A tryptophan, set in a loop among acidic residues, marked the site that a nanobody faced on a bacterial cupin type-2 domain-containing protein. All structures and outcomes here were computed, and none was measured in an assay.

Target sequence: MDLDKHNLFQAIPANLNDEFFEVIAGNGDVKIERIVSKGHISPDEGWYDQEQHEWVMVLKGAGELTFENGQVVRLLPGEHINIPAHCKHKVSWTQPDEETVWLAVFYS

Starting nanobody: EVQLVESGGGVVQPGRSLRLSCAASGFTFSGYAMHWVRQAPGKGLEWIGYINSNGRKFYNPSLKSLVTISRDDSTNTLYLQMNSLRAEDTAIYYCAKNPNENSMSVLPEYFAYWGKGTLVTVSS

A model of the two together, with the target as the first chain:
């Protein structure tokens, strides 16, 4: 078994016309995802709505979540939030001048 | 050649449920976000939502019916589960392939590959 280390700040696509999503680890119960943004936001219309809970942290940059109830949460590096399953949310802002790296963990 | 074939449409009574399928071929299905779009009689295209390659789901809030998008990468199949159907859900339903791998384009005008559609009629 070869165990290889990886760095979430490396291998970021040079062209980020859209947000980039990548599963980095997981199984049937848990999914760990890297998200890379640079000024990208969700459409004005629509919401994310997941079957699993999502714990999400910003590692670099900054991003902002808006929830269906109107609550707005901005995350700076090291800050995290747990989004319960079916809690509707969207990305309302990400730092336009640098990459924002998010780490998301989906769990039941 | 990219092909998308929708199925599962038909006539259904209000309040019932229906599951649509979209069989995909000609590309690496697991690497692409997939979209559902519908067109009601006499209306423009209405985007329903998407599911990305990682299973993350995003939905248009204007849809009143409860819909769930899912995918099965082992069978290259996209699904739309529709519950509590109403007459206003009568439409041709299309699936569409996201143009880029591992990323997300969110507006229908960017989709180059669409299915022929499947008709859903909600009528008593």
């Amino acid at each position: 078994m070869d165990l290889d280390k990886h760095n979430l700040f490396q291998a970021i696509p040079a062209n980020l016309n859209d947000e980039f999503f990548e599963v980095i680890a997981g199984n049937g119960d848990v999914k760990i995802e890297r998200i890379v943004s640079k000024g990208h936001i969700s459409p004005d219309e629509g919401w994310y709505d997941q079957e699993q809970h999502e714990w999400v942290m910003v590692l670099k940059g900054a991003g902002e979540l808006t929830f269906e109830n109107g609550q707005v949460v901005r995350l700076l590096p090291g800050e995290h939030i747990n989004i319960p399953a079916h809690c509707k949310h969207k990305v309302s802002w990400t730092q336009p001048d640098e990459e924002t790296v998010w780490l998301a963990v989906f769990y039941s | 050649e990219v092909q998308l074939v929708e199925s599962g449409g038909g006539v259904v009574q209000p309040g019932r449920s229906l599951r649509l399928s979209c069989a995909a071929s000609g590309f690496t299905f697991s690497g692409y976000a997939m979209h559902w779009v519908r067109q009601a009689p006499g209306k423009g295209l209405e985007w329903i939502g998407y599911i990305n390659s990682n299973g993350r789901k995003f939905y248009n809030p204007s849809l009143k019916s409860l819909v769930t998008i899912s995918r099965d990468d082992s069978t290259n199949t996209l699904y739309l589960q529709m519950n509590s159907l109403r007459a206003e859900d009568t439409a041709i339903y299309y699936c569409a392939k996201n143009p880029n791998e591992n990323s997300m384009s969110v507006l229908p005008e960017y989709f180059a590959y669409w299915g022929k559609g499947t008709l859903v009629t909600v009528s008593s």

Numbering is sequential along each chain and follows no antibody scheme. At the start, binder F58 and Y59 in CDR2 and P61 in the framework lay along the loop bearing that tryptophan, target W47. Binder N54 and R56 reached the target's strands around E33, and CDR3 touched target F20 and P43. Each design made one edit to the baseline, the best design up to that point, and was compared with it.

The edit S103->N in CDR3 made predicted binding weaker. The serine had only grazed target D18, and the asparagine design could not be placed reliably. Crowding by the larger amide was possible, but so faint a contact explained little.

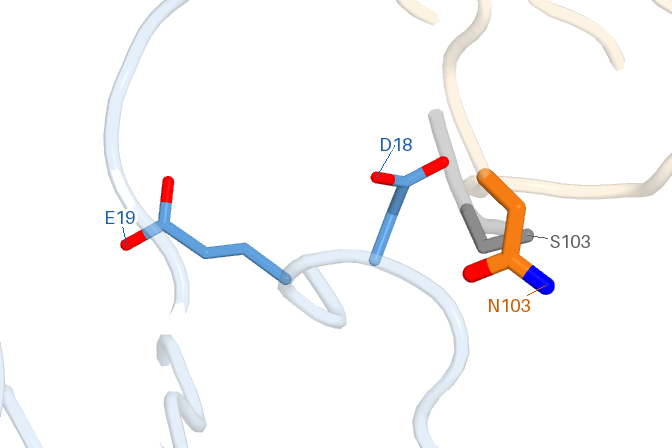
Binder S103->N beside target D18 and E19, with the old side chain in gray, the new one in orange and target residues in blue. The close-ups each come from a single predicted structure, whose polar contacts are dashed; only those that persist from model to model count as bonds in the text.

In CDR2, F58->Y was computed to be highly unfavorable. The phenylalanine had nestled against target S42, P43, G46, W47 and Y48, whereas the tyrosine design had no dependable pose. Tyrosine adds only a hydroxyl, which suggested that this niche lacked either room or a hydrogen-bond partner at the tip of the ring.

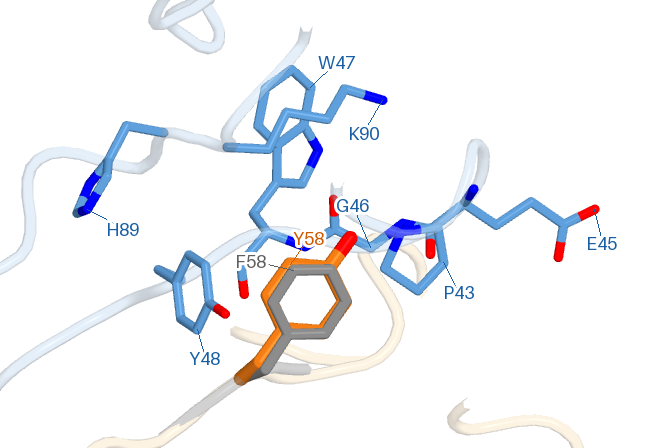
Binder F58->Y, overlaid on the baseline pose, with target P43, W47, Y48 and H89.

With N52->L in CDR2, the nanobody was far less likely to bind, by the model. The asparagine had made only marginal contact with target F21, and the new design's placement was uncertain. Leucine might seem suited to an aromatic neighbor, so the contacts did not account for the loss.

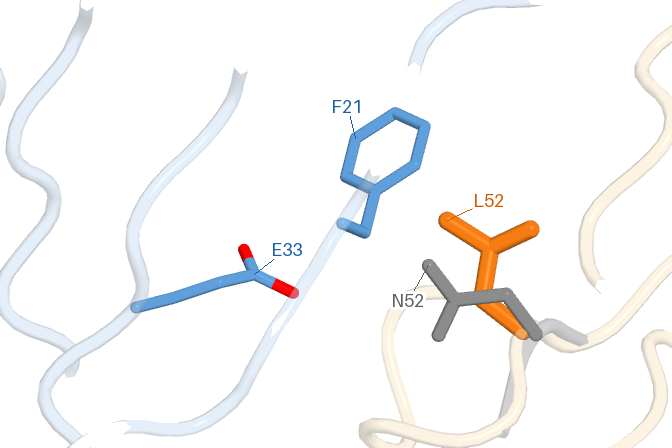
Binder N52->L, overlaid on the baseline pose, near target F21 and E33.

At the same position, N52->S had a strongly negative predicted effect. No trustworthy pose showed what became of the light touch on target F21. Because serine is small and polar, polarity alone seemed insufficient, and the reach or shape of the amide may have mattered.

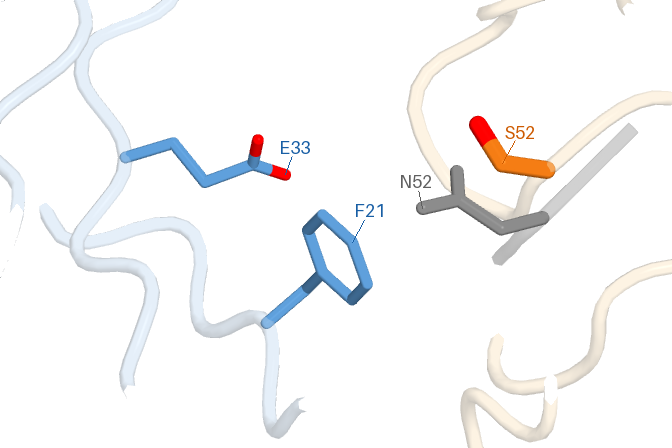
Binder N52->S with target F21 and E33.

The CDR2 edit Y59->W was expected to reduce affinity sharply. The tyrosine had rested against target D49 while its backbone hydrogen-bonded to that of target W47. The tryptophan design could not be positioned with confidence, perhaps because the broader indole fitted poorly beside the paired backbones.

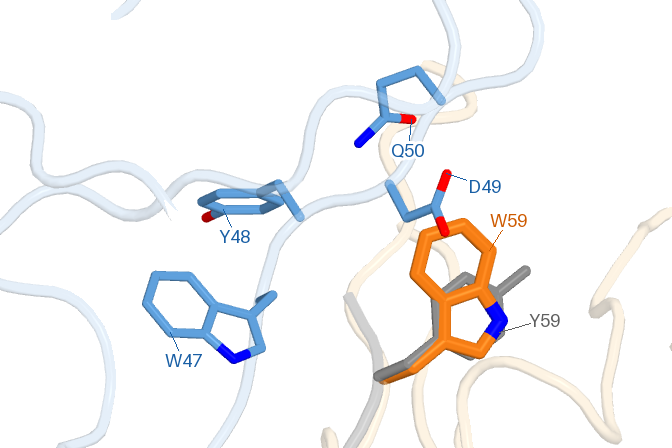
Binder Y59->W, overlaid on the baseline pose, along target W47, Y48, D49 and Q50.

After R56->Q in CDR2, predicted binding was much weaker. The arginine had formed salt bridges with target E33 and E54 and lain against target F21 and F106, matching both the acidic and the aromatic character of these strands. Glutamine, shorter and neutral, probably could not do the same, and no reliable pose emerged.

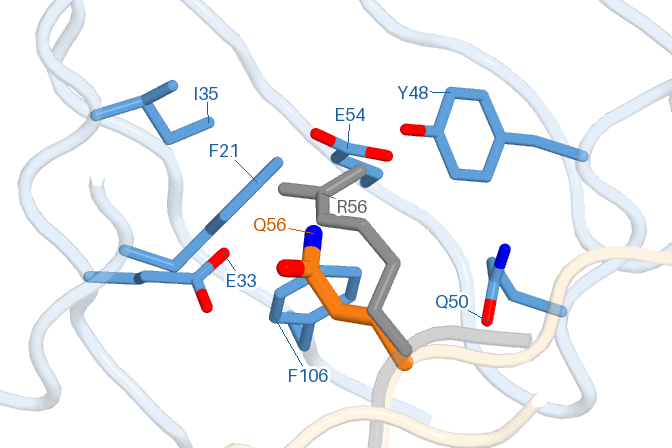
Binder R56->Q, overlaid on the baseline pose, among target F21, E33, E54 and F106.

The design carrying N102->Y in CDR3 was computed to be very unfavorable. The asparagine had leaned on target F20. Although tyrosine can stack with phenylalanine, the modelled complex was uncertain, suggesting that the ring was too bulky for this part of the binder loop.

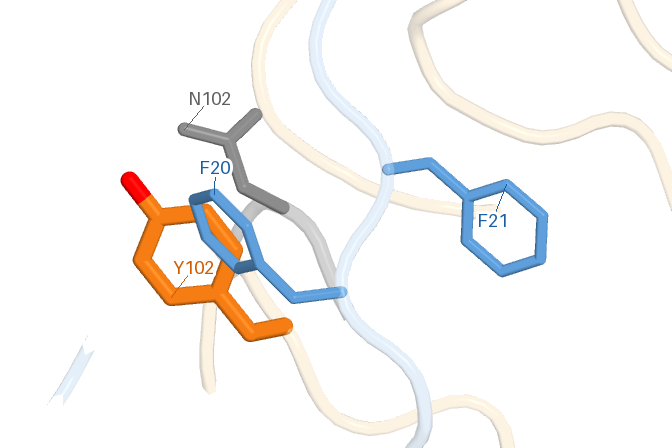
Binder N102->Y, overlaid on the baseline pose, beside target F20 and F21.

The edit M104->V in CDR3 made predicted binding stronger, and this design became the baseline. Methionine had merely brushed target D18 and E19, whereas valine sat against the ring of target F21. Elsewhere, binder N52 gained a hydrogen bond to target E33, binder N54 came against target K31, and the backbones of binder N102 and target F21 formed a hydrogen bond. The compact, branched side chain may have helped CDR3 settle against the strand.

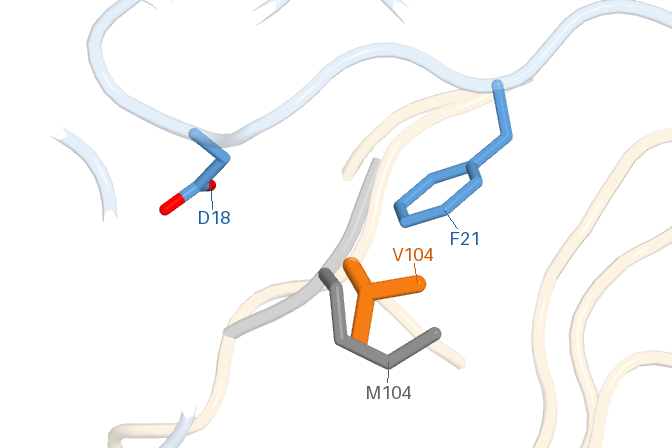
Binder M104->V with target D18 and F21.

For N54->A in CDR2 the predicted effect was positive, and the edit joined V104 in the baseline. The asparagine had contacted target V23, K31 and E33, with a hydrogen bond to E33. Alanine kept a backbone hydrogen bond to target K31 and lay against target F21 instead, while binder P61 lost its contact with target W47. A methyl group may have suited the aromatic surface better than an amide, which is costly to strip of water.

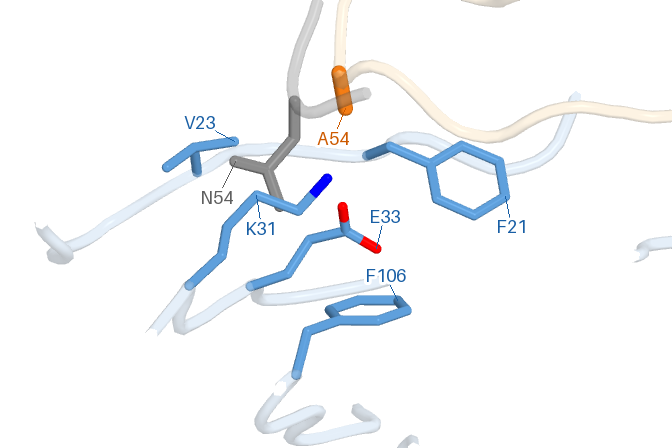
Binder N54->A among target F21, V23, K31, E33 and F106.

In CDR3, V104->R was expected to reduce affinity greatly. In the updated baseline, the valine's contact was a backbone hydrogen bond to target D18. Arginine might have paired with that acid, but the design found no convincing placement. As with methionine, a long, flexible side chain seemed to suit this position less well than valine.

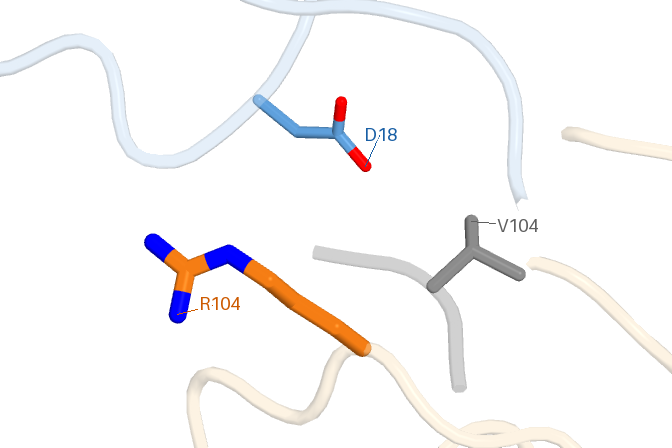
Binder V104->R, overlaid on the baseline pose, next to target D18.

By the model, Y59->L left the nanobody much less likely to bind. Leucine preserved the main-chain hydrogen bond with target W47 but lost the tyrosine's contact with target D49. Taken with the tryptophan design, this implied that backbone pairing was not enough and that a ring of tyrosine's size, or its hydroxyl, contributed.

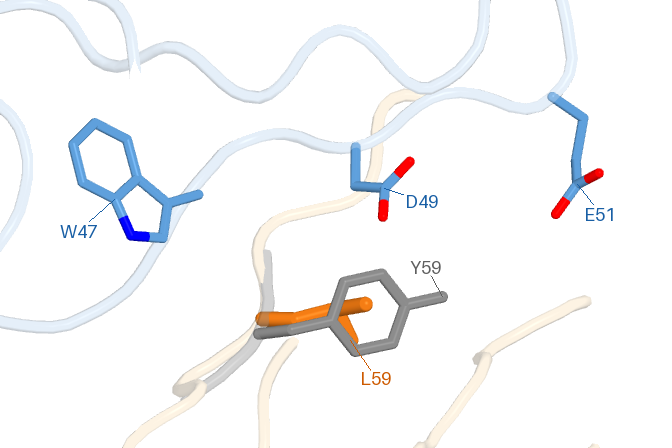
Binder Y59->L with target W47, D49 and E51.

The predicted effect of R56->L was strongly negative. In this baseline the arginine touched target F21, Y48 and F106 and still bridged to target E33 and E54; the leucine design's position was unresolved. Neither a polar nor a hydrophobic neutral residue had replaced it successfully, pointing to a need for positive charge on a long side chain.

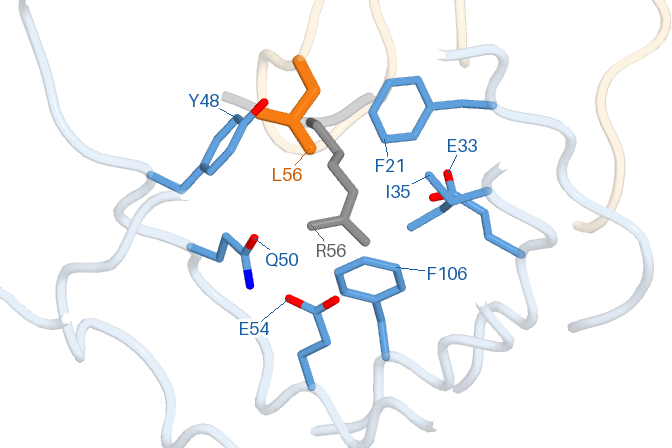
Binder R56->L among target F21, E33, Y48, E54 and F106.

With F58->L, predicted binding was far weaker. Leucine still met target P43, G46, W47 and Y48 but no longer reached S42 or E45. Binder K57 exchanged its backbone hydrogen bond to target Q50 for a packing contact, and binder A54 and P61 gained contacts with target F106 and W47, respectively. These gains did not compensate, probably because leucine filled the niche less completely than a flat ring.

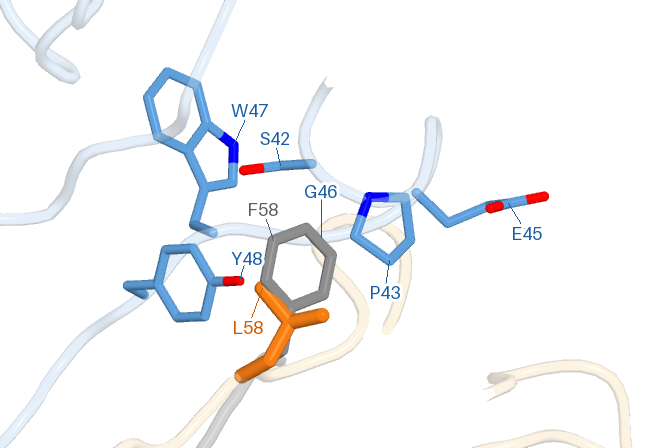
Binder F58->L with target S42, P43, E45, G46, W47 and Y48.

The CDR3 edit S103->G was computed to be highly unfavorable. Serine had skimmed target N17 and D18, and glycine made similarly faint contact with D18 and E19, so the contacts did not explain the result. Glycine may have loosened the binder loop, and the earlier loss with asparagine was also compatible with a role for serine in loop shape.

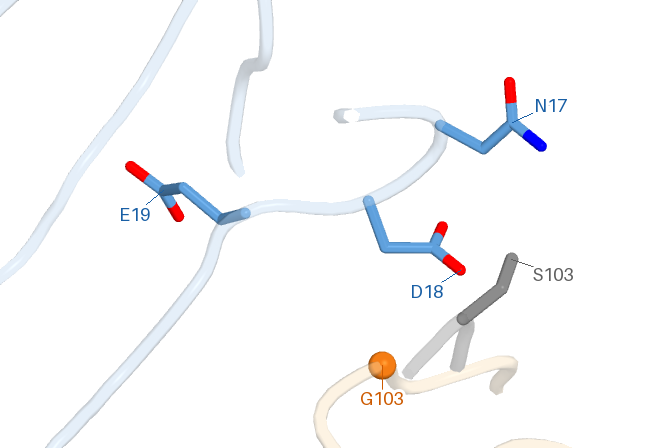
Binder S103->G near target N17, D18 and E19.

In CDR2, N52->T was expected to reduce affinity. The asparagine had lightly touched target F21, while threonine kept no consistent contact with the target, although binder Y50 gained packing against target Y48. Like leucine and serine, threonine lacks the amide, which may have supported the local conformation.

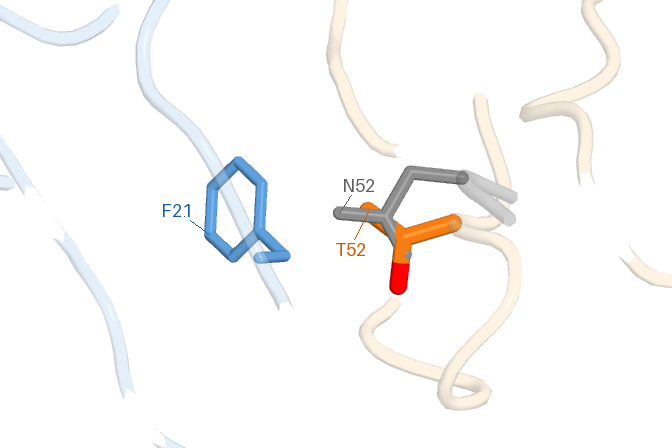
Binder N52->T beside target F21.

The edit A54->W made the nanobody far less likely to bind, according to the model. Alanine had fitted against target F21 with a backbone hydrogen bond to target K31, and the tryptophan design yielded no credible arrangement. The order of alanine, then asparagine, then tryptophan suggested that space against the strands was limited.

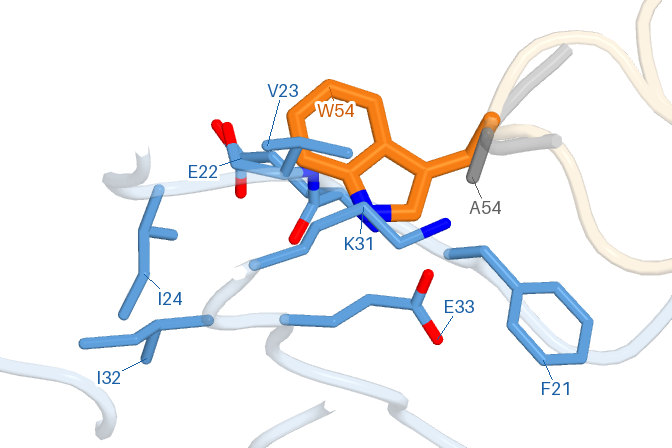
Binder A54->W, overlaid on the baseline pose, among target F21, V23, K31 and E33.

The best design overall carried M104->V and N54->A. Its predicted binding was much stronger than that of the starting nanobody, and its interface was modelled with moderate confidence.

Final nanobody: EVQLVESGGGVVQPGRSLRLSCAASGFTFSGYAMHWVRQAPGKGLEWIGYINSAGRKFYNPSLKSLVTISRDDSTNTLYLQMNSLRAEDTAIYYCAKNPNENSVSVLPEYFAYWGKGTLVTVSS

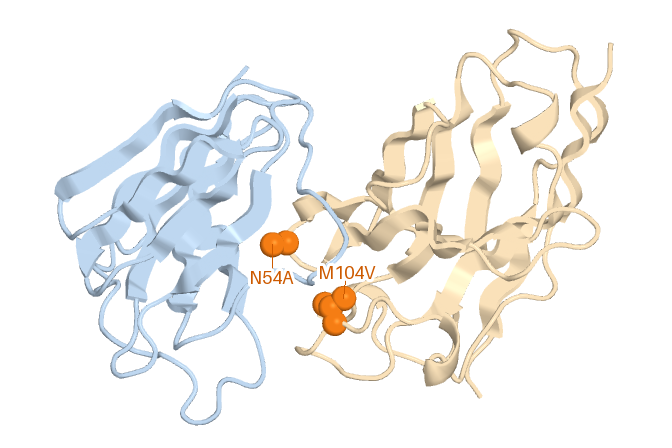
The whole final complex, with the target in pale blue, the binder in pale orange and the side chains from N54->A and M104->V as orange spheres.

Against this target, the predictions favored an interface carried mainly by CDR2. Facing the strands, they preferred a small alanine at binder position 54 beside target F21, and arginine at 56 to pass the aromatic residues and pair with target E33 and E54. Along the target's W47 loop, they preferred phenylalanine at binder position 58 and tyrosine at 59, where both larger and smaller replacements fared much worse. The backbones of binder K57 and Y59 paired with those of target D49 and W47, and K57 also formed a salt bridge with target E51. Binder P61 rested against target E45 and G46, and binder V106 against target P43, although positions 57, 61 and 106 were never varied.

Around this core, the predictions favored a compact valine at binder position 104, along with asparagine at 52 and 102 and serine at 103 despite their sparse contacts. They disfavored removing the charge at 56, altering the rings at 58 and 59, placing long or bulky side chains at 54, 102 or 104, and introducing glycine at 103.